# Reshaping a nanobody against a Streptomyces IclR-ED domain-containing protein

The target, possibly one domain of the full protein: MDTDLQKLAGHLQKRGLCAALDDSETTLRTANPLSAHLTEQIATTEGRYITSFGYEIGERGHEASCAERIAHILAVPVQTGPREKAS

The starting nanobody: EVQLVESGGGLVQAGGSLRLFCAASGFDFSEYRFAWLRQAPGKRREWVALINVNGYTLYADSVKDRFTISRDNAKNTVSLQMNSLKPEDTAIYFCARKDSSGRILWGQGTQVTVSS

The predicted pose of the binder on its target:
């Protein structure tokens, strides 16, 4: 359970999103690095990854597909690129 | 000054249709994604639909193929077309967006009541 969000964060980072857990490791913040307004917060509930809006992005064990879904939702291009802030 | 204002709710018989609107002001509408959520009496607020900046949409399983979210960047509006309405769709419907800090801005909500 404690490692679910950390695993998802790794997949998000590999997919090209910013991702960081909060201090309590109960909420994962992720964002499109090129747009400050395209952010999401994710928590686990009963083996599912749920956003702060309340939509489900997938289940534990499926972190790669969850990361792809979030990337589409946050308008991150399909190709993997370096995670850097637009300037 | 930043506002979301929902409208279009009302009383409708099961099987009927309604279209909800969300008027946005005070920010650059085209840069944000939006969601519709709903809260039935005595229940938790649940997500209904999402529309991205590029028009990508996502729906809760309970409303998929019955509801359609859309956006009009020229009019700064988000819409929710609700077809084949069921009594279990009865709820207050909220329009929402996130700011850059991750906080959620909500509208006041609009009541939808579906009678059998």
């Amino acid at each position: 359970m404690d490692t679910d969000l950390q695993k998802l964060a790794g997949h998000l980072q590999k997919r090209g999103l910013c991702a960081a857990l909060d201090d309590s490791e109960t909420t994962l913040r992720t964002a499109n690095p090129l747009s400050a307004h395209l952010t999401e917060q994710i928590a686990t509930t009963e083996g599912r990854y749920i956003t702060s809006f309340g939509y489900e992005i997938g289940e534990r064990g499926h972190e790669a597909s969850c990361a792809e879904r979030i990337a589409h939702i946050l308008a991150v291009p399909v190709q993997t690129g370096p995670r850097e802030k637009a300037s | 000054e930043v506002q979301l204002v929902e409208s279009g709710g009302g009383l409708v018989q099961a099987g009927g249709s309604l279209r909800l609107f969300c008027a946005a002001s005070g920010f650059d509408f085209s840069e944000y994604r939006f969601a519709w959520l709903r809260q039935a009496p005595g229940k938790r607020r649940e997500w209904v639909a999402l529309i991205n900046v590029n028009g990508y949409t996502l729906y809760a399983d309970s409303v998929k193929d019955r509801f359609t979210i859309s956006r009009d960047n020229a009019k700064n509006t988000v819409s929710l077309q609700m077809n084949s309405l069921k009594p279990e769709d009865t709820a207050i419907y909220f329009c929402a967006r996130k700011d850059s800090s991750g906080r959620i801005l909500w509208g006041q909500g609009t009541q939808v009541t579906v009678s059998s």

The site spans target strands carrying R29 and L38 to Q41, loops carrying H37, F53 and Y55, and a helix ending in H72 to L74. Numbering is sequential along each chain, rather than by antibody convention, and every substitution is in the binder. All structures and binding outcomes here are computed, not measured.

## Trial 1

What does A96Y + K98S + D99N + S100Y do in CDR3? K98 forms a salt bridge with target E40 and a hydrogen bond to S52, S100 meets target A36, and the other two make marginal contact.

Computed binding goes down sharply. No reliable pose emerges, so loss of the salt bridge is only a possible cause.

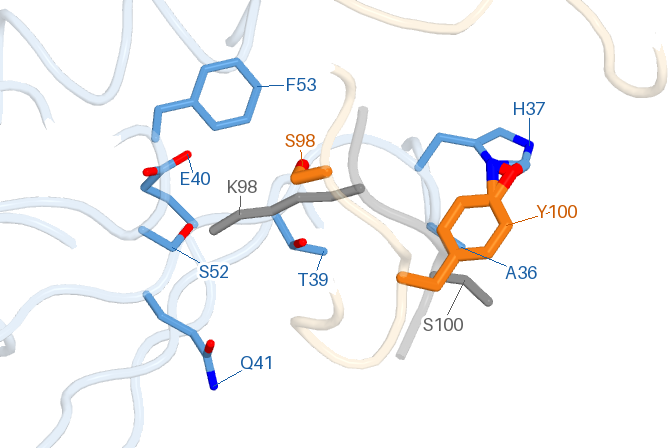
K98S + S100Y near target A36, E40 and S52, with old side chains gray, new ones orange and target residues blue. The close-ups each come from a single predicted structure, whose polar contacts are dashed; some don't hold up in repeat predictions, and the text doesn't count them.

## Trial 2

How does A35M + N52Q + L58Y + S100Y fare? Across the three CDRs, A35, L58 and S100 touch target F53, Y55 and A36 respectively, while N52 hydrogen-bonds to the target backbone at H72 and I73.

The variant scores below the baseline. Its placement is uncertain, but four larger side chains may crowd the interface.

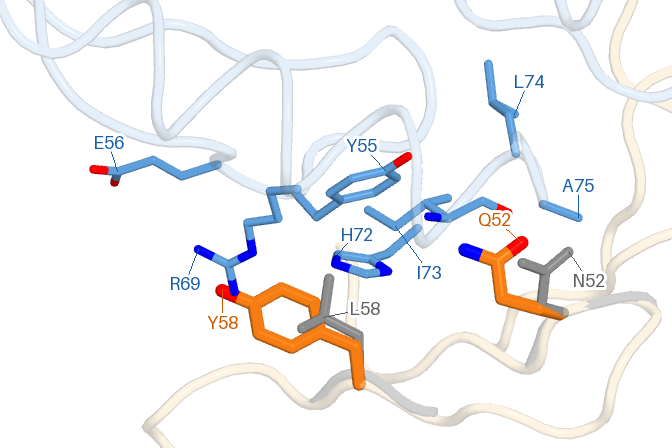
N52Q + L58Y, overlaid on the baseline pose, near target Y55, H72 and I73.

## Trial 3

What follows from E31V + Y32S + S100N + G102P? CDR1's E31 and Y32 hydrogen-bond to target H37. In CDR3, S100 meets target A36 and G102 skims the target strands.

Predicted binding is weaker, with no dependable pose. Lost bonds to target H37 or a proline-constrained loop could contribute.

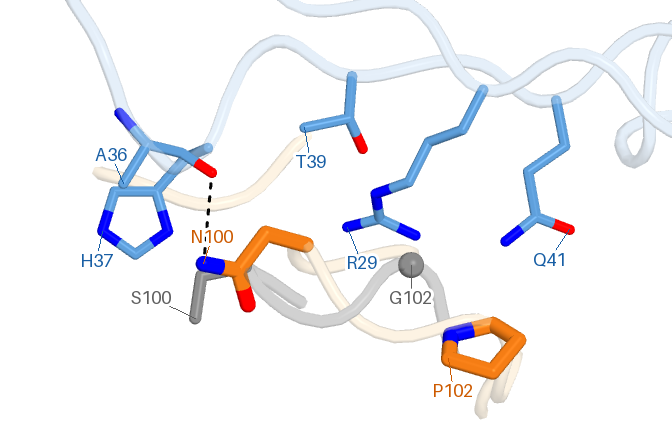
S100N + G102P near target R29, A36 and H37.

## Trial 4

What about R33L alone? This CDR1 arginine lies against target L38, F53 and L74, hydrogen-bonds to the T39 backbone and forms a salt bridge with E40.

Predicted affinity rises greatly, and R33L joins the baseline. Leucine keeps only the contact with target F53, so the contacts alone do not explain the gain. Perhaps burying arginine among hydrophobic residues costs more than its bonds repay, especially as binder K98 already pairs with target E40.

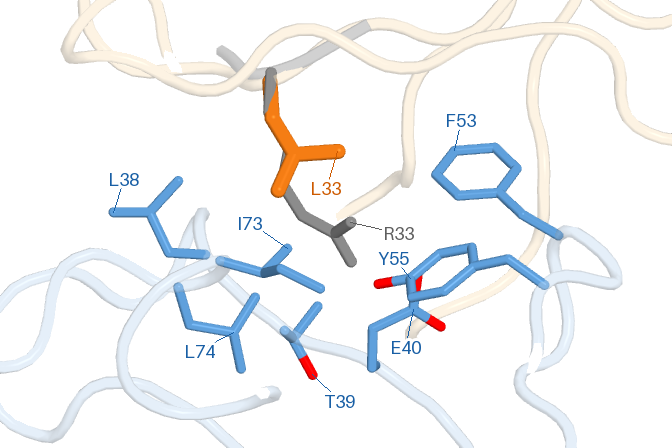
R33L among target L38, E40, F53 and L74.

## Trial 5

Where does L50F + K98N + G102V + I104T lead? CDR2's L50 rests against target Y55 and I73, K98 pairs with target E40, G102 skims the strands, and CDR3's I104 touches target F53.

The modelled interface deteriorates badly. N98 keeps a hydrogen bond to target S52 but loses the salt bridge, F50 trades target Y55 for F53, and V102 and T104 find no steady partner. Several of these changes may share responsibility.

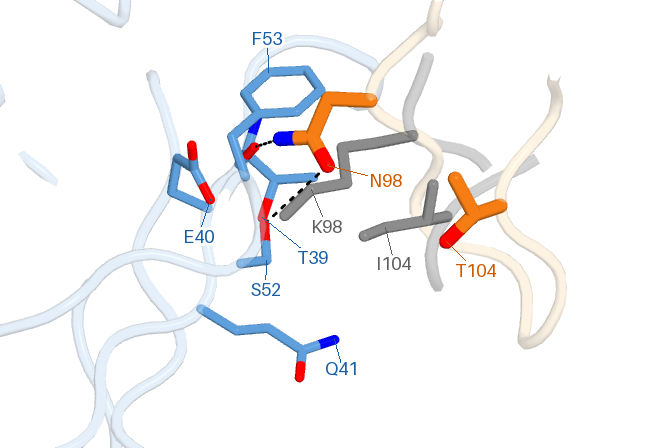
K98N + I104T near target E40, S52 and F53.

## Trial 6

What comes of A35V + V53I + Y56F + G102F? A35 touches target F53, CDR2's V53 meets target L38, its Y56 covers target H72 and I73, and G102 hardly reaches the strands.

Computed binding goes up, and all four substitutions join the baseline. F102 spreads over target R29, T30 and T39 to Q41, I53 adds target A75, and V35 and F56 keep their positions' partners. Binder K98 also gains a hydrogen bond to target Q41. Fuller packing probably helps, though no single substitution can take the credit.

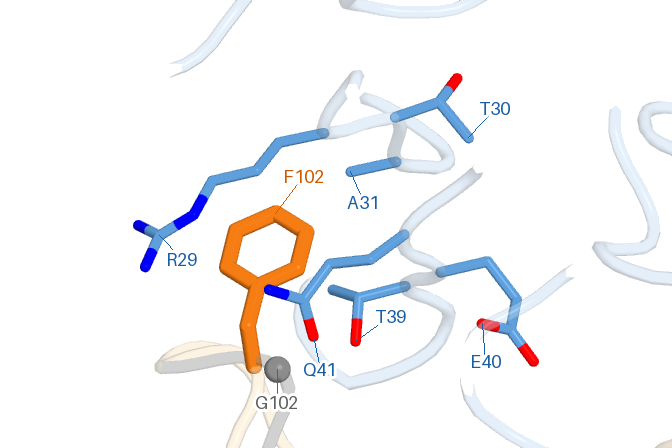
G102F beside target R29, T30 and T39 to Q41.

## Trial 7

Does F102L make a difference? The CDR3 phenylalanine lies across the target strands.

Predicted affinity is about level, and F102 stays. Leucine retains only target R29, suggesting that the ring's wider reach is dispensable.

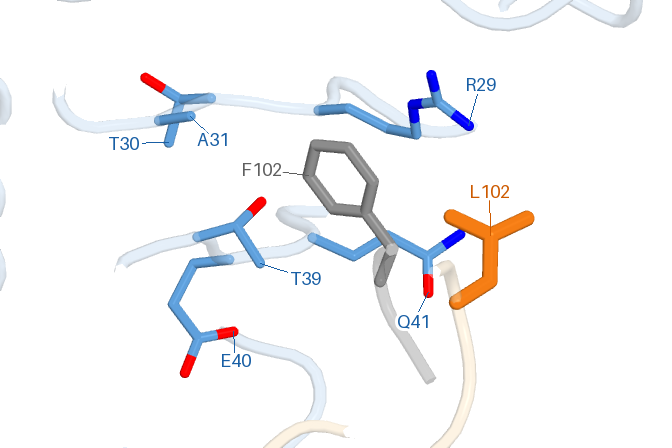
F102L beside target R29 and T39 to Q41.

## Trial 8

What is the effect of Y32R + L33H + L50D + A96L? Y32 bonds to target H37, L33 makes only glancing contact, L50 meets target Y55 and I73, and A96 touches target F53.

Predicted binding is much weaker. The pose is unresolved, but aspartate at 50 would plausibly suit those hydrophobic neighbours poorly.

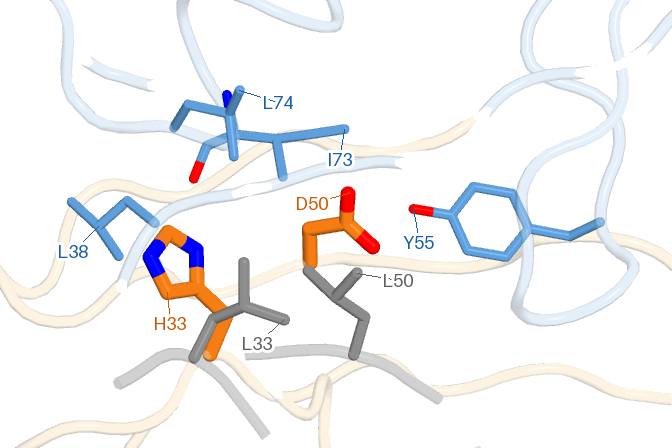
L33H + L50D near target L38, Y55 and I73.

## Trial 9

How about K98I by itself? This CDR3 lysine pairs with target E40, hydrogen-bonds to Q41 and S52, and lies along T39 and F53.

Predicted affinity falls steeply. Isoleucine merely grazes the target, and those polar bonds disappear. The position appears to need lysine's reach and charged tip.

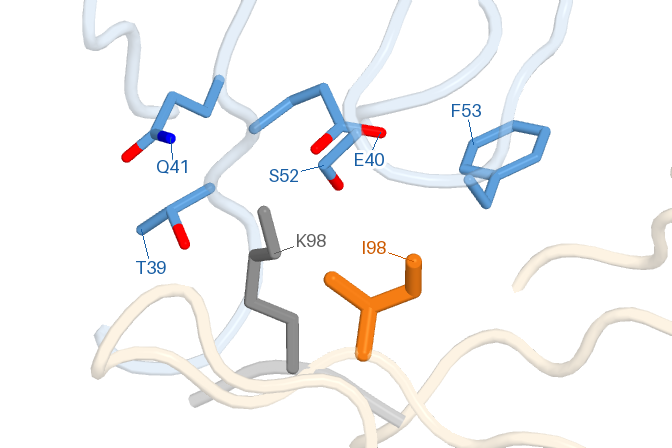
K98I among target E40, Q41, S52 and F53.

## Trial 10

What happens with E31R + F56G + L58I + I104S? E31 brushes target H37 and L38, F56 covers target H72 and I73, L58 meets target Y55, and I104 touches target F53.

This design scores far below the baseline. G56 loses contact with the helix while the other three keep their partners, and binder N52 loses its bond to target I73. Removing the ring is a likely contributor.

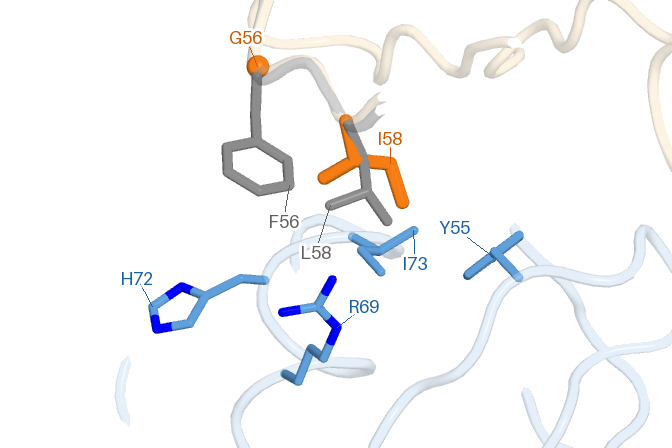
F56G + L58I near target Y55, H72 and I73.

## Trial 11

How does the design respond to L33V + L50E + S100K + F102A? L33 makes slight contact, L50 meets target Y55 and I73, S100 touches target A36 and H37, and F102 covers the strands.

Computed binding goes down markedly, leaving no trustworthy pose. Charge at the hydrophobic contact of position 50 is one suspect among several.

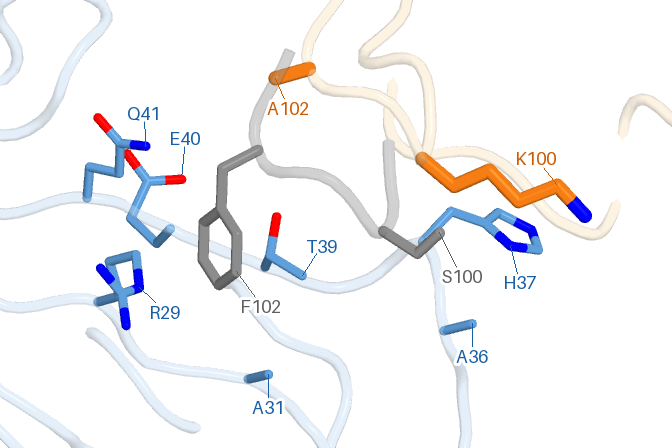
S100K + F102A near target R29, A36, H37 and Q41.

## Trial 12

What does D28T + E31D + L33P + V35A do in CDR1? D28 has no steady partner, E31 and L33 graze the target, and V35 touches target F53.

The modelled interface deteriorates greatly. Yet D31, P33 and A35 meet target H37, L38 and F53 respectively, so their contacts do not explain it. Proline may strain the backbone, and binder S100 loses its hydrogen bond to target H37.

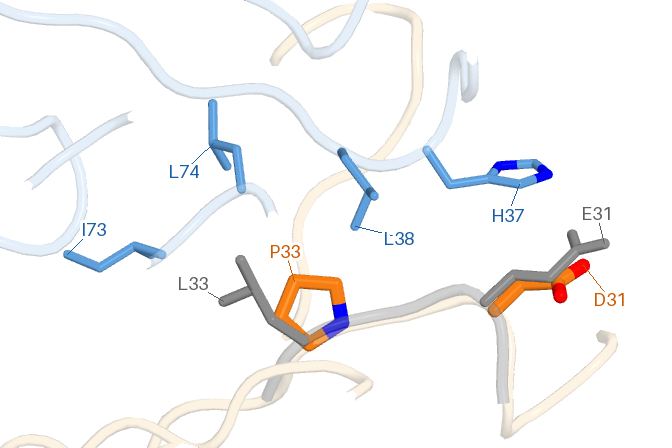
E31D + L33P near target H37 and L38.

## Trial 13

What changes with F56S? The CDR2 ring rests on target H72 and I73.

Predicted binding is weaker. Serine makes no lasting contact, which suggests that this helix surface favors a large side chain lying across it.

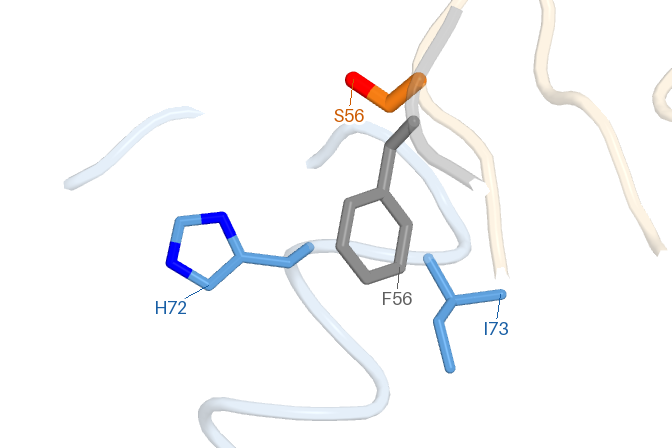
F56S beside target H72 and I73.

## Trial 14

How does L50N + N52K + N54K + K98R compare? In CDR2, L50 meets target Y55 and I73, N52 bonds to the helix backbone, and N54 brushes target A75. K98 pairs with target E40.

It scores far below the baseline and cannot be placed reliably. Arginine keeps the charge at 98, but the accompanying substitutions leave open whether it could replace lysine.

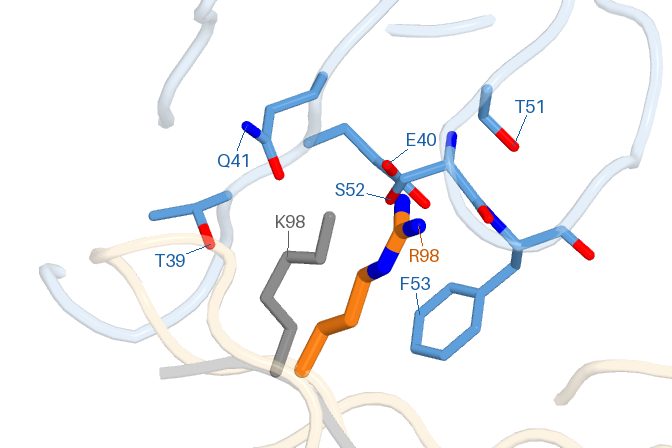
K98R, overlaid on the baseline pose, near target E40, Q41 and S52.

## Trial 15

What results from L33P + V35A + N54R + S101N? L33 and N54 make glancing contacts, V35 touches target F53, and CDR3's S101 has no steady partner.

Predicted affinity falls. P33 and R54 gain packing against target L38 and A75 respectively, but binder S100 loses its hold on target H37. Trial 12 shares L33P + V35A and loses the same hydrogen bond, so that pair may be responsible.

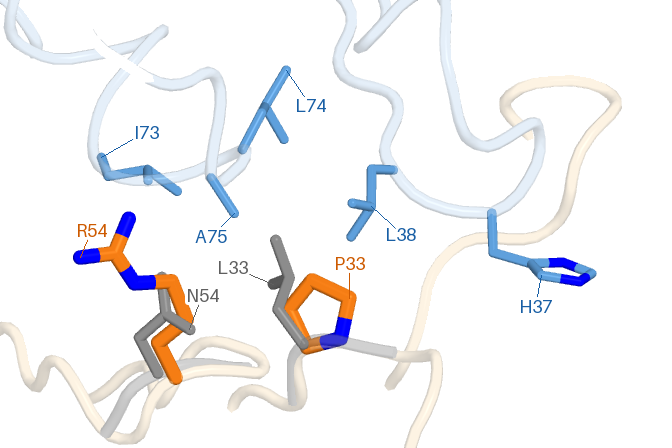
L33P + N54R near target L38 and A75.

## Trial 16

What about Y32H + L50W + K98W + S100T? Y32 and S100 bond to target H37, L50 meets target Y55 and I73, and K98 pairs with target E40.

Computed binding goes down a long way. No convincing pose forms, but tryptophan cannot supply the salt bridge, and two such bulky residues may not fit.

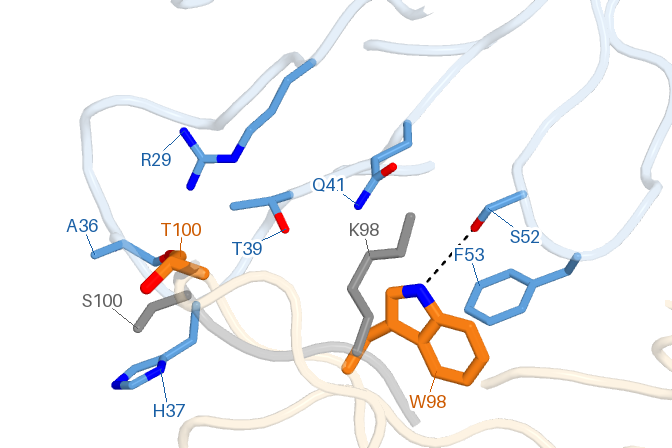
K98W + S100T near target H37, S52 and F53.

## Trial 17

Does D99S matter? This CDR3 aspartate hydrogen-bonds through its backbone to target T39.

Predicted binding is essentially unchanged, and D99 stays. Serine keeps the bond and touches target H37, while binder S100 loses its packing there. A bond made by the backbone probably explains the tolerance.

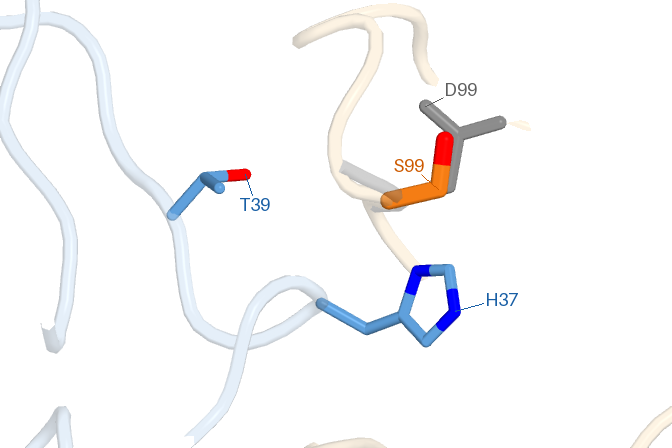
D99S beside target H37 and T39.

## Trial 18

What does L33K bring? The CDR1 leucine lightly brushes target L38, I73 and L74.

The modelled interface deteriorates. Lysine lies against target L38 and L74, bonds to the T39 backbone and pairs with E40, much as arginine does in the starting design. Meanwhile, binder N52 loses its bond to target H72. A long, positive side chain here again seems to cost more than its contacts return.

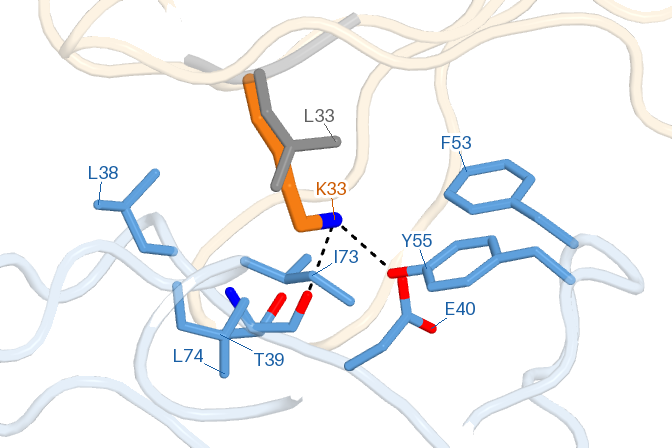
L33K among target L38, T39, E40 and L74.

## Trial 19

How does L33T + V35M + N52D + D99S fare? L33 grazes the target, V35 touches target F53, N52 bonds to the helix backbone, and D99 bonds to target T39.

Predicted affinity falls sharply, and the pose is uncertain. Since D99S alone is tolerated, the others are likelier causes. Aspartate at 52, for example, cannot donate side-chain hydrogen bonds as asparagine does.

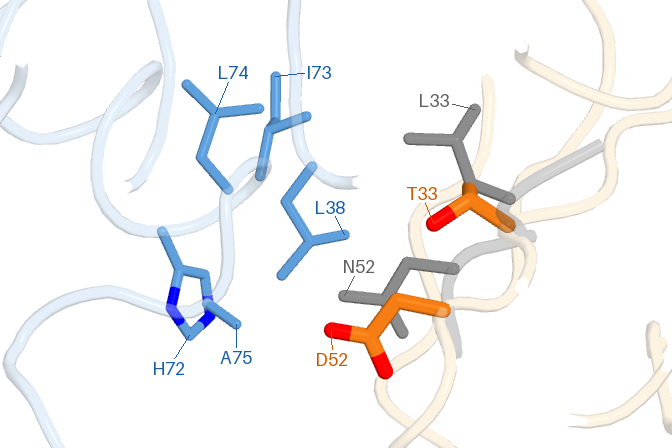
L33T + N52D near target L38, H72 and I73.

## What the target wants

The best design, from trial 6, carries R33L + A35V + V53I + Y56F + G102F. Its interface is confidently modelled, and its predicted binding is far stronger than the starting design's.

Its sequence: EVQLVESGGGLVQAGGSLRLFCAASGFDFSEYLFVWLRQAPGKRREWVALININGFTLYADSVKDRFTISRDNAKNTVSLQMNSLKPEDTAIYFCARKDSSFRILWGQGTQVTVSS

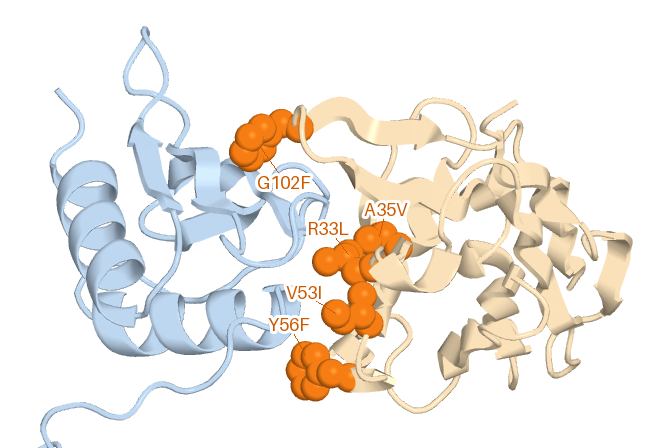
The whole final complex, with the target pale blue, the binder pale orange and side chains that differ from the start as orange spheres.

The predictions favor lysine at binder position 98, reaching target E40, Q41 and S52, uncharged leucine at 33, and an aromatic ring at 56 over target H72 and I73. Single substitutions support each of these choices. Position 102 accepts phenylalanine or leucine, and 99 accepts aspartate or serine.

With less direct evidence, they favor hydrophobic side chains at binder positions 35, 50, 58, 96 and 104 around target F53 and Y55, asparagine at 52 for the helix backbone, and Y32 and S100 beside target H37.

They argue against arginine or lysine at 33, even with the extra salt bridge, and against removing the charge at 98 or the ring at 56. Proline at 33 and polar or bulkier residues at 50 also look unfavorable, although these appear only in combination with other substitutions.